The target is a bacterial DUF2442 domain-containing protein.

Target sequence: MYEIDGILYAGKPADMIKVTGVKTLQNYQLLLTFSTGERKLYDVRHLLDLPVFQPLKDKSTFDNVHLDFDTVTWCNGDIDIAPETLYSDSVAITEVKEA

Starting nanobody, numbered sequentially along its chain: EVQLVESGGGLVQPGGSLRLSCAASGFTISNYNMAWFRQAPGKEREFVAESLSSSLTFYGASVVGRFTMSRDDSKNTVYLQMNSLRAEDTAVYYCAADSKDNPYGPFDYWGQGTLVTVSS

Co-folded model of the target and the binder:
């Protein structure tokens, strides 16, 4: 838990979650790797109607994704999605460790 | 020339099992994350499984507990054992490879797919 302006919130700011890998899929999904070791799927399509994200409709632009200071970015940083947003809105993929 | 060739698809009844293979040539799978995807008719390609190492595998929620992915680096081949098959598992299954050296962008290689039909 942490506090801002006298209001308690769940979670700790000191536990920073970072994106360490980002693979693009054909259907405007991202396969993300987080610093926690988690793999998650994020669907970008709900953002494509927003003006700032509309360049991503071009698949070559979408596929030209990078990490800049652990933030998923496109177009030299003009388009980004915060790691916290990606982590909270992504669908988890189930990890199975071999016995 | 790099190739991924899937095999083992076919017609199977609900509750049945199939084992898919993906043979790689032109590269060594030990340096790659290997994955299975599927695409049902009229639907988008869906993540099925990914092997990051011999001991670390990830599964989509719809298949976890029913499908098992494995790799045999000595045969340069990955497998997908599909158990308790359901009609919704009907799809073309694709093998994909992603270099461990490139954490960005699309997967490097894709196979041409093998059709699995689950029908009575």
């Amino acid at each position: 838990m942490y506090e801002i302006d006298g209001i308690l919130y769940a979670g700790k700011p000191a536990d920073m979650i970072k994106v360490t890998g980002v693979k693009t899929l054909q259907n405007y999904q991202l396969l993300l790797t987080f610093s926690t070791g988690e793999r998650k799927l994020y669907d970008v399509r709900h953002l494509l109607d927003l003006p700032v994200f509309q360049p991503l409709k071009d698949k070559s632009t979408f596929d030209n994704v990078h990490l800049d200071f652990d933030t998923v970015t496109w177009c030299n940083g003009d388009i980004d999605i915060a790691p916290e947003t990606l982590y909270s809105d992504s669908v988890a993929i189930t990890e199975v460790k071999e016995a | 020339e790099v190739q991924l060739v899937e095999s083992g698809g076919g017609l199977v009844q609900p509750g049945g099992s199939l084992r898919l293979s993906c043979a790689a040539s032109g590269f060594t799978i030990s340096n790659y994350n290997m994955a299975w995807f599927r695409q049902a008719p009229g639907k988008e390609r869906e993540f099925v499984a990914e092997s990051l190492s011999s001991s670390l595998t990830f599964y989509g929620a719809s298949v976890v507990g029913r499908f098992t992915m494995s790799r045999d680096d000595s045969k340069n081949t990955v497998y997908l054992q599909m158990n308790s098959l359901r009609a919704e598992d009907t799809a073309v299954y694709y093998c994909a490879a992603d270099s461990k050296d490139n954490p960005y962008g699309p997967f490097d290689y894709w196979g041409q797919g093998t059709l699995v039909t689950v029908s009575s």

Every structure and effect described here is computed, and none has been confirmed by experiment.

## Candidate 1: Positions 33, 55, 99 and 108

With Asn33→Asp, Ser55→Gly, Ser99→Pro and Asp108→Lys, the binder is predicted to bind less tightly. Its Ser55 makes a backbone hydrogen bond with target Glu98, which glycine only grazes. Binder Tyr104 and Gly105 also lose hydrogen bonds to target Lys23. The other replaced residues have little or no target contact, so any effect from them may be indirect. The starting design remains the baseline.

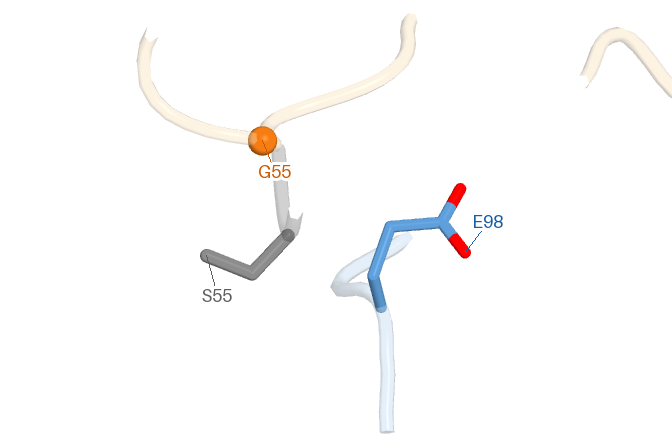
Ser55→Gly beside target Glu98, with the old side chain in gray, the new one in orange and the target in blue. In every panel, a dashed line is a polar contact in that particular model; the discussion ignores those that don't recur across predictions.

## Candidate 2: Positions 56 and 57

Swap in Leu56→Trp and Thr57→Phe, and the nanobody ends up a stronger predicted binder. In its CDR2 loop, Leu56 rests against target Glu95; tryptophan keeps that contact, adds a hydrogen bond to it and reaches target Lys97. Phe57 preserves the backbone bond to target Val96 and leans on target Glu98. Either replacement could be responsible, and both enter the baseline.

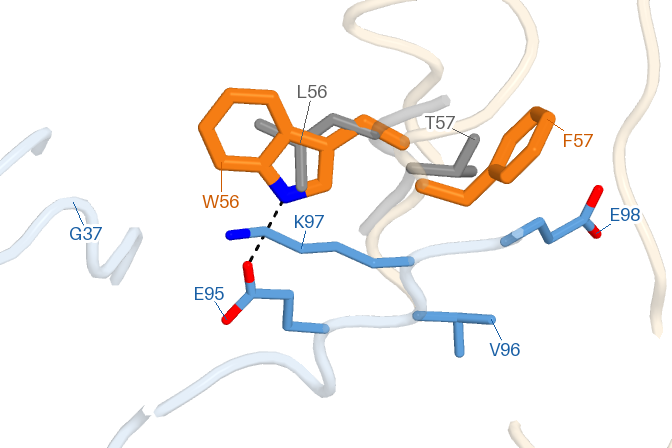
Leu56→Trp and Thr57→Phe alongside target Glu95, Val96, Lys97 and Glu98.

## Candidate 3: Position 58

Per the model, binding after Phe58→Met moves sharply downward. The baseline's ring sits against target Arg39, Ile93 and Glu95, while the methionine variant cannot be placed reliably on the target. A flexible chain probably substitutes poorly for a flat aromatic face here, and phenylalanine stays.

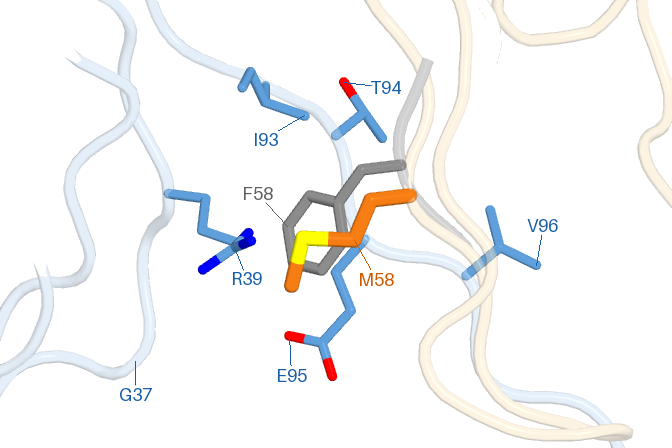
Phe58→Met among target Arg39, Ile93 and Glu95.

## Candidate 4: Positions 50, 55, 57 and 98

With Glu50→Lys, Ser55→Tyr, Phe57→Trp and Asp98→Asn, the binder is expected to bind far less tightly. In the baseline, Glu50 and Asp98 form salt bridges with target Arg39 and Lys23, respectively, while Ser55 and Phe57 touch target Glu98. Reversing one negative charge and erasing the other is a plausible cause, but the variant's position is too uncertain to check. None is kept.

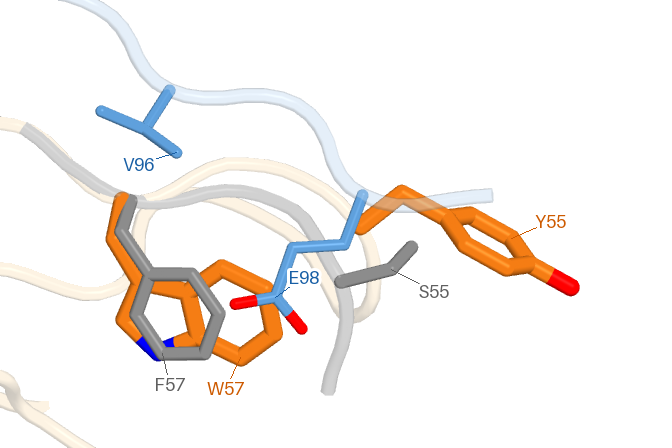
Phe57→Trp and Ser55→Tyr near target Val96 and Glu98, with the variant overlaid on the baseline's pose.

## Candidate 5: Positions 52, 55, 58 and 105

Swap in Leu52→Ile, Ser55→Ala, Phe58→His and Gly105→Trp, and the result is a much weaker predicted binder. No dependable complex emerges. Histidine puts a smaller, more polar ring at position 58, and tryptophan may crowd the place where Gly105, in the CDR3 loop, bonds to the backbone of target Val22 and Thr24. The effects cannot be separated, and the baseline stands.

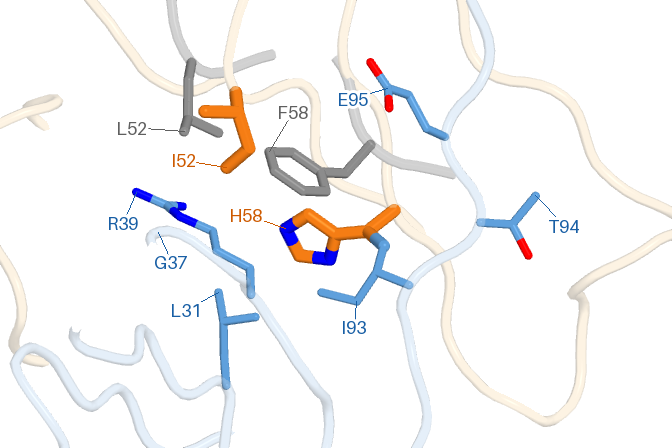
Phe58→His and Leu52→Ile near target Arg39, Ile93 and Glu95.

## Candidate 6: Position 106

Modelled binding after Pro106→Phe falls far below the baseline. The proline nestles against target Asp63 and shares a backbone hydrogen bond with target Lys23; with phenylalanine, there is no trustworthy placement. Proline's compact, rigid ring may hold CDR3 in shape, or the larger ring may simply not fit. Proline stays.

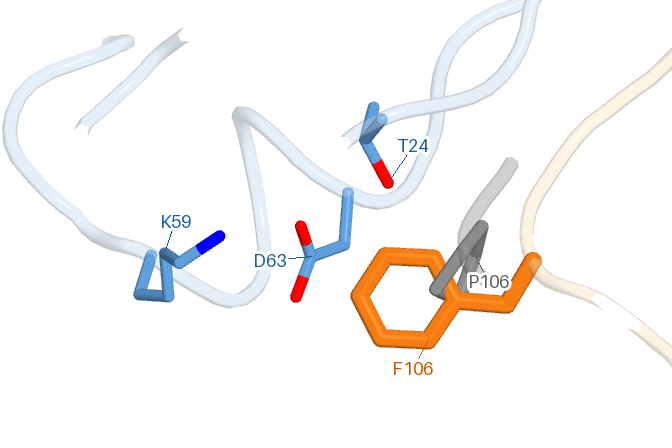
Pro106→Phe with target Thr24, Lys59 and Asp63.

## Candidate 7: Positions 33, 103, 104 and 107

With Asn33→Thr, Pro103→Phe, Tyr104→Arg and Phe107→Trp, the binder's predicted grip is far looser. In the baseline, Pro103 bonds to the backbone of target Val22, Tyr104 lies against target Leu67, and Phe107 meets target Lys23, Leu25 and Leu31. Charge or extra bulk may suit these largely greasy surfaces poorly, though the variant gives no reliable contacts to inspect. All are dropped.

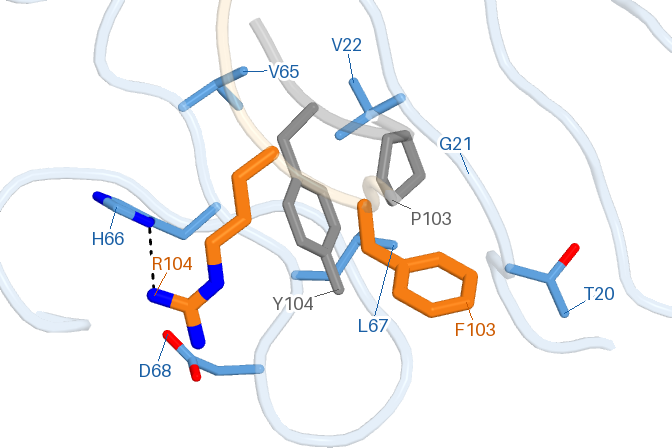
Tyr104→Arg and Pro103→Phe near target Val22, His66 and Leu67.

## Candidate 8: Positions 57, 58, 103 and 104

Swap in Phe57→Asn, Phe58→Trp, Pro103→Lys and Tyr104→Leu, and the model returns a stronger binder. Trp58 retains the contacts with target Arg39, Ile93 and Glu95 and extends to Glu38 and Thr94. Leu104 touches target His66 as well as Leu67. Asn57 gives up the contact with target Glu98, but it and Lys103 keep their backbone bonds. Broader packing may explain the gain, although no replacement is tested alone. All four join the baseline.

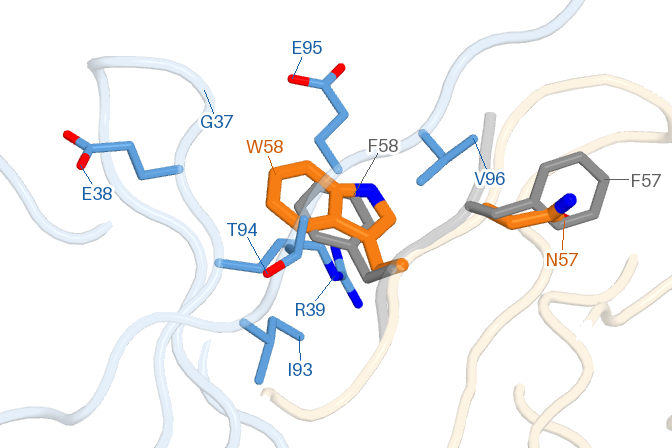
Phe58→Trp and Phe57→Asn with target Glu38, Arg39 and Ile93 through Val96.

## Candidate 9: Positions 50 and 55

Per the model, binding after Glu50→Pro and Ser55→Thr drops steeply. The binder's placement becomes uncertain. Proline cannot reproduce Glu50's salt bridge with target Arg39 and may distort the backbone. Threonine is a milder change beside target Glu98, but its share is unknown. Neither carries forward.

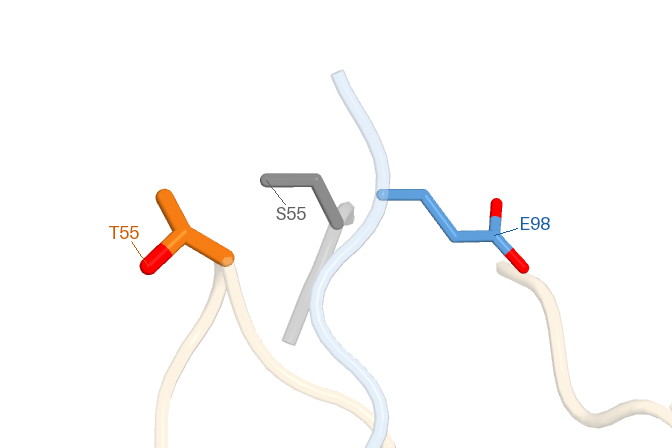
Ser55→Thr beside target Glu98, with the variant superimposed on the baseline's pose.

## Candidate 10: Position 33

With Asn33→Trp, the binder is predicted to bind much less tightly. This CDR1 asparagine has no consistent target contact. Tryptophan reaches target Arg39, while binder Trp58 loses touch with target Glu38. That small exchange does not readily explain so large a drop. The baseline keeps asparagine.

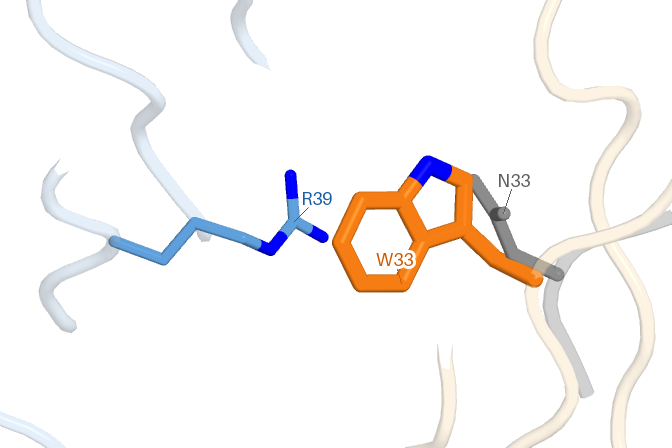
Asn33→Trp next to target Arg39.

## Candidate 11: Positions 104 and 105

Swap in Leu104→Thr and Gly105→His, and the nanobody ends up a far weaker binder in the model. Where leucine sits firmly against target His66 and Leu67, threonine only skims the surface. His105 loses glycine's backbone bonds to target Val22 and Thr24, and binder Pro106 and Phe107 lose contacts with target Lys23. The loop appears to lose its close fit, and the baseline is unchanged.

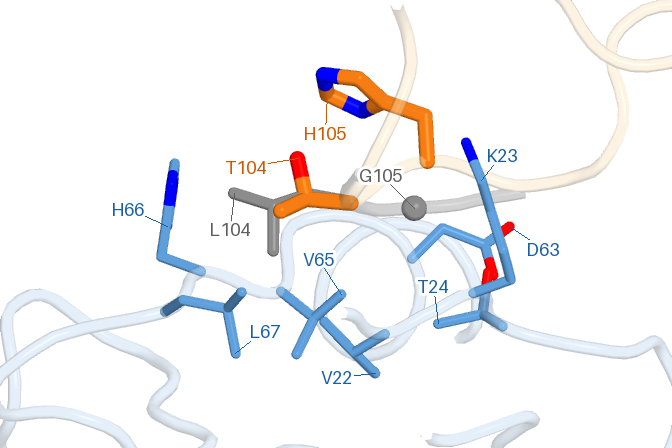
Gly105→His and Leu104→Thr near target Val22, Lys23, Thr24, His66 and Leu67.

## Candidate 12: Positions 52 and 58

Computed binding after Leu52→Ala and Trp58→Pro moves far downward. There is no convincing arrangement of the complex. Leu52 only brushes target Arg39 in this baseline, so the likelier cause is losing Trp58's broad contact with target Glu38, Arg39 and Ile93 through Glu95. Both replacements are discarded.

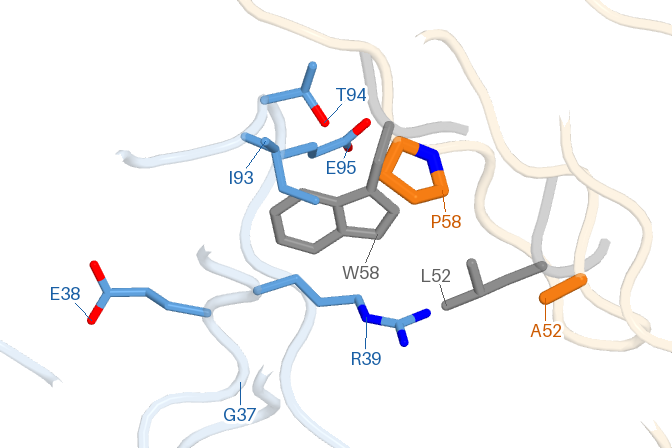
Trp58→Pro and Leu52→Ala with target Glu38, Arg39 and Ile93 through Glu95.

## Candidate 13: Positions 52 and 98

With Leu52→Gly and Asp98→Glu, the binder is expected to bind less tightly. Glycine gives up a light touch on target Arg39. The longer acid at binder position 98 still lies against target Lys23, but its salt bridge switches from that lysine to Arg39. Binder Trp58 also loses target Thr94. Keeping a charge need not keep its partner, and the baseline stays as it is.

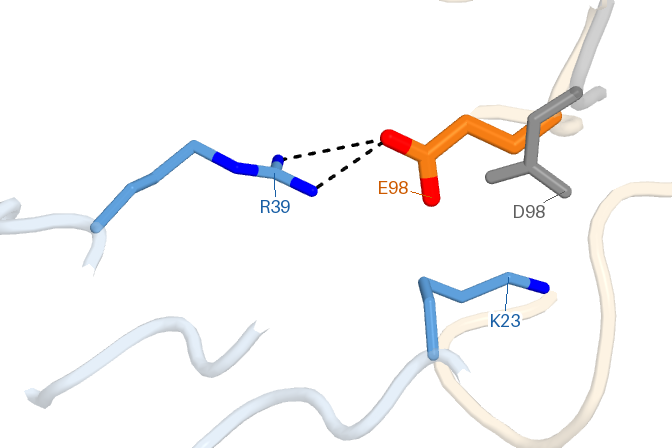
Asp98→Glu with target Lys23 and Arg39.

## Candidate 14: Positions 102 and 105

Swap in Asn102→Gln and Gly105→Gln, and the prediction is a much weaker binder. Both original residues hydrogen-bond with target Lys23, and Gly105 also pairs with the backbone on either side of it. The variant has no reliable pose, perhaps because a side chain at 105 obstructs that close approach. Neither replacement is kept.

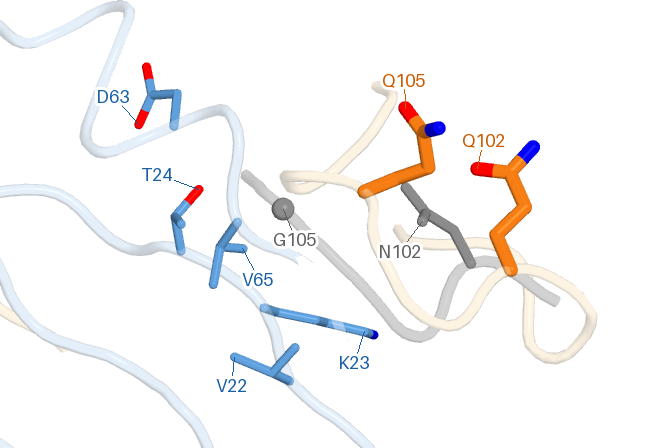
Gly105→Gln and Asn102→Gln near target Val22, Lys23 and Thr24.

## Candidate 15: Positions 58 and 59

Per the model, binding after Trp58→Phe and Tyr59→Phe falls sharply. Phe58 holds on to target Arg39, Ile93 and Glu95 but no longer reaches Glu38 or Thr94. Phe59 keeps tyrosine's backbone bond to target Thr94 and its contact with Val96. This points to the smaller ring at 58, though the missing hydroxyl at 59 could also matter. The baseline holds.

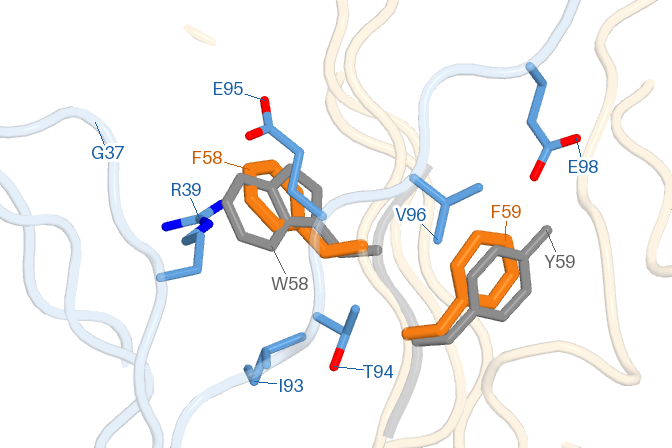
Trp58→Phe and Tyr59→Phe beside target Arg39 and Ile93 through Val96.

## Candidate 16: Positions 57 and 105

With Asn57→Ala and Gly105→Tyr, the modelled binder holds the target far less tightly. Its position cannot be pinned down. Residue 57 has bonded to target Val96 as threonine, phenylalanine and asparagine, so alanine could probably do likewise. Suspicion falls instead on tyrosine's bulk beside target Val22 and Thr24. Both are set aside.

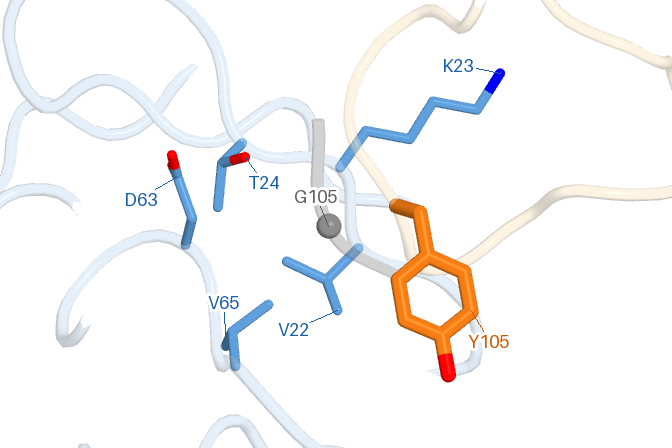
Gly105→Tyr with target Val22, Lys23, Thr24, Asp63 and Val65.

## Candidate 17: Positions 103, 104, 105 and 107

Swap in Lys103→Leu, Leu104→Arg, Gly105→Val and Phe107→Trp, and the nanobody ends up a far weaker predicted binder. These rewrite the stretch that follows target Val22 through Thr24 and touches Leu25, Leu31 and Leu67, and no credible complex results. Losing glycine is again a possible cause, as are Arg104 and Trp107, both also present in candidate 7. None is adopted.

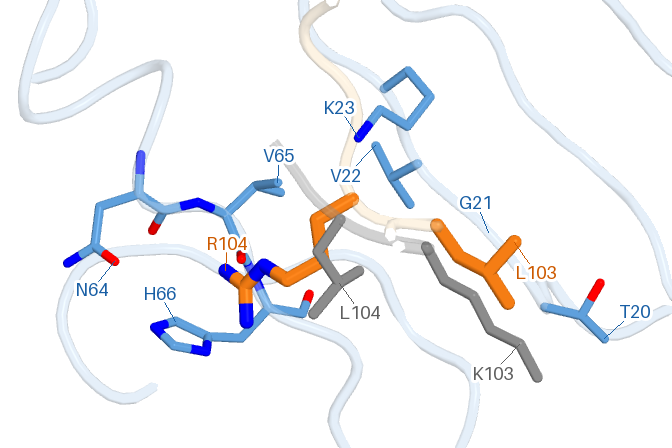
Lys103→Leu and Leu104→Arg near target Val22, Lys23 and His66, with the variant overlaid on the baseline's pose.

## Candidate 18: Position 56

Predicted binding after Trp56→Ser moves upward. Serine keeps a hydrogen bond to target Glu95 while shedding tryptophan's packing against Glu95 and Lys97, and binder Phe107 loses its contact with target Lys23. The contacts alone do not explain the gain, but they suggest that a hydrogen-bond donor serves here without the bulk. Ser56 enters the baseline.

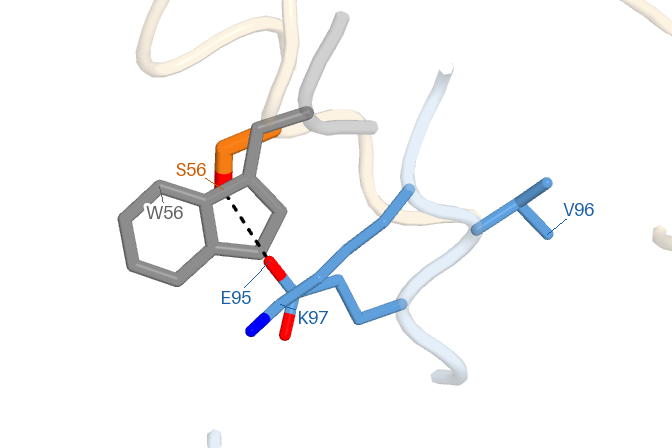
Trp56→Ser beside target Glu95, Val96 and Lys97.

## Candidate 19: Position 52

With Leu52→Tyr, the binder is predicted to bind about as tightly as the baseline. Either side chain rests against target Arg39. Binder Ser56 and Phe107 gain packing against target Glu95 and Lys23, respectively, with no clear benefit, so leucine stays.

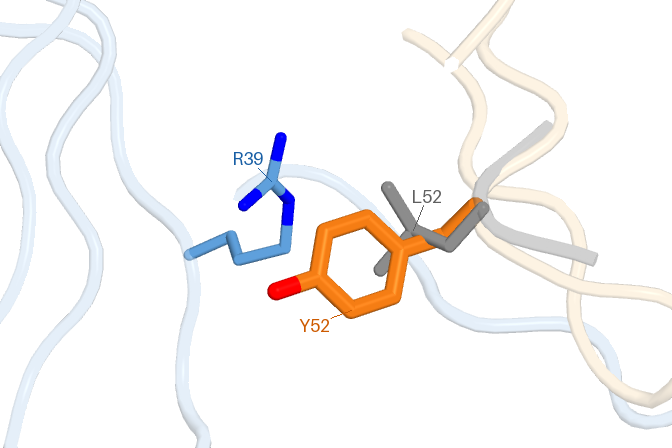
Leu52→Tyr next to target Arg39.

## The resulting design

The best design is candidate 18, predicted to bind far more strongly than the start, with a confidently modelled interface. Relative to the start, it carries Leu56→Ser, Thr57→Asn, Phe58→Trp, Pro103→Lys and Tyr104→Leu.

Final sequence: EVQLVESGGGLVQPGGSLRLSCAASGFTISNYNMAWFRQAPGKEREFVAESLSSSSNWYGASVVGRFTMSRDDSKNTVYLQMNSLRAEDTAVYYCAADSKDNKLGPFDYWGQGTLVTVSS

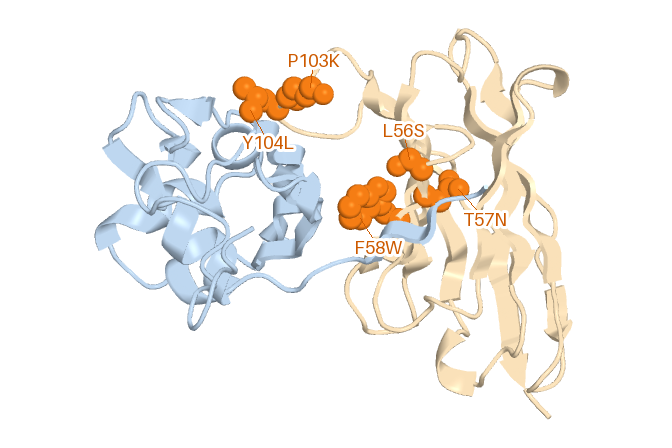
The final complex, with the target in pale blue, the binder in pale orange and the side chains that differ from the start as orange spheres.

## What this target wants

The predictions favor a binder that pairs backbone with backbone along two stretches: CDR2 residues 55, 57 and 59 with target Glu98, Val96 and Thr94, and CDR3 residues 103 and 105 with target Val22 and Thr24. The binder's framework adds contacts that no candidate varies, including Phe37 on target Leu25, Phe47 on target Leu41 and Ile93, and a salt bridge from Glu44 to target Arg45.

In CDR2, the predictions favor a large aromatic at 58, probably best as tryptophan, and a small hydrogen-bond donor at 56 facing target Glu95. In CDR3, they favor Gly105 and Pro106, flanked by hydrophobic Leu104 and Phe107. The preferred designs also keep binder Glu50 and Asp98 opposite target Arg39 and Lys23. Binder positions 57 and 103 appear more permissive, and 52 accepts leucine or tyrosine.

The model argues against giving up the large ring at 58, or placing tryptophan at 33 or phenylalanine at 106. Replacing Gly105 or either of those acids also accompanies weaker predicted binding every time, though always alongside other replacements.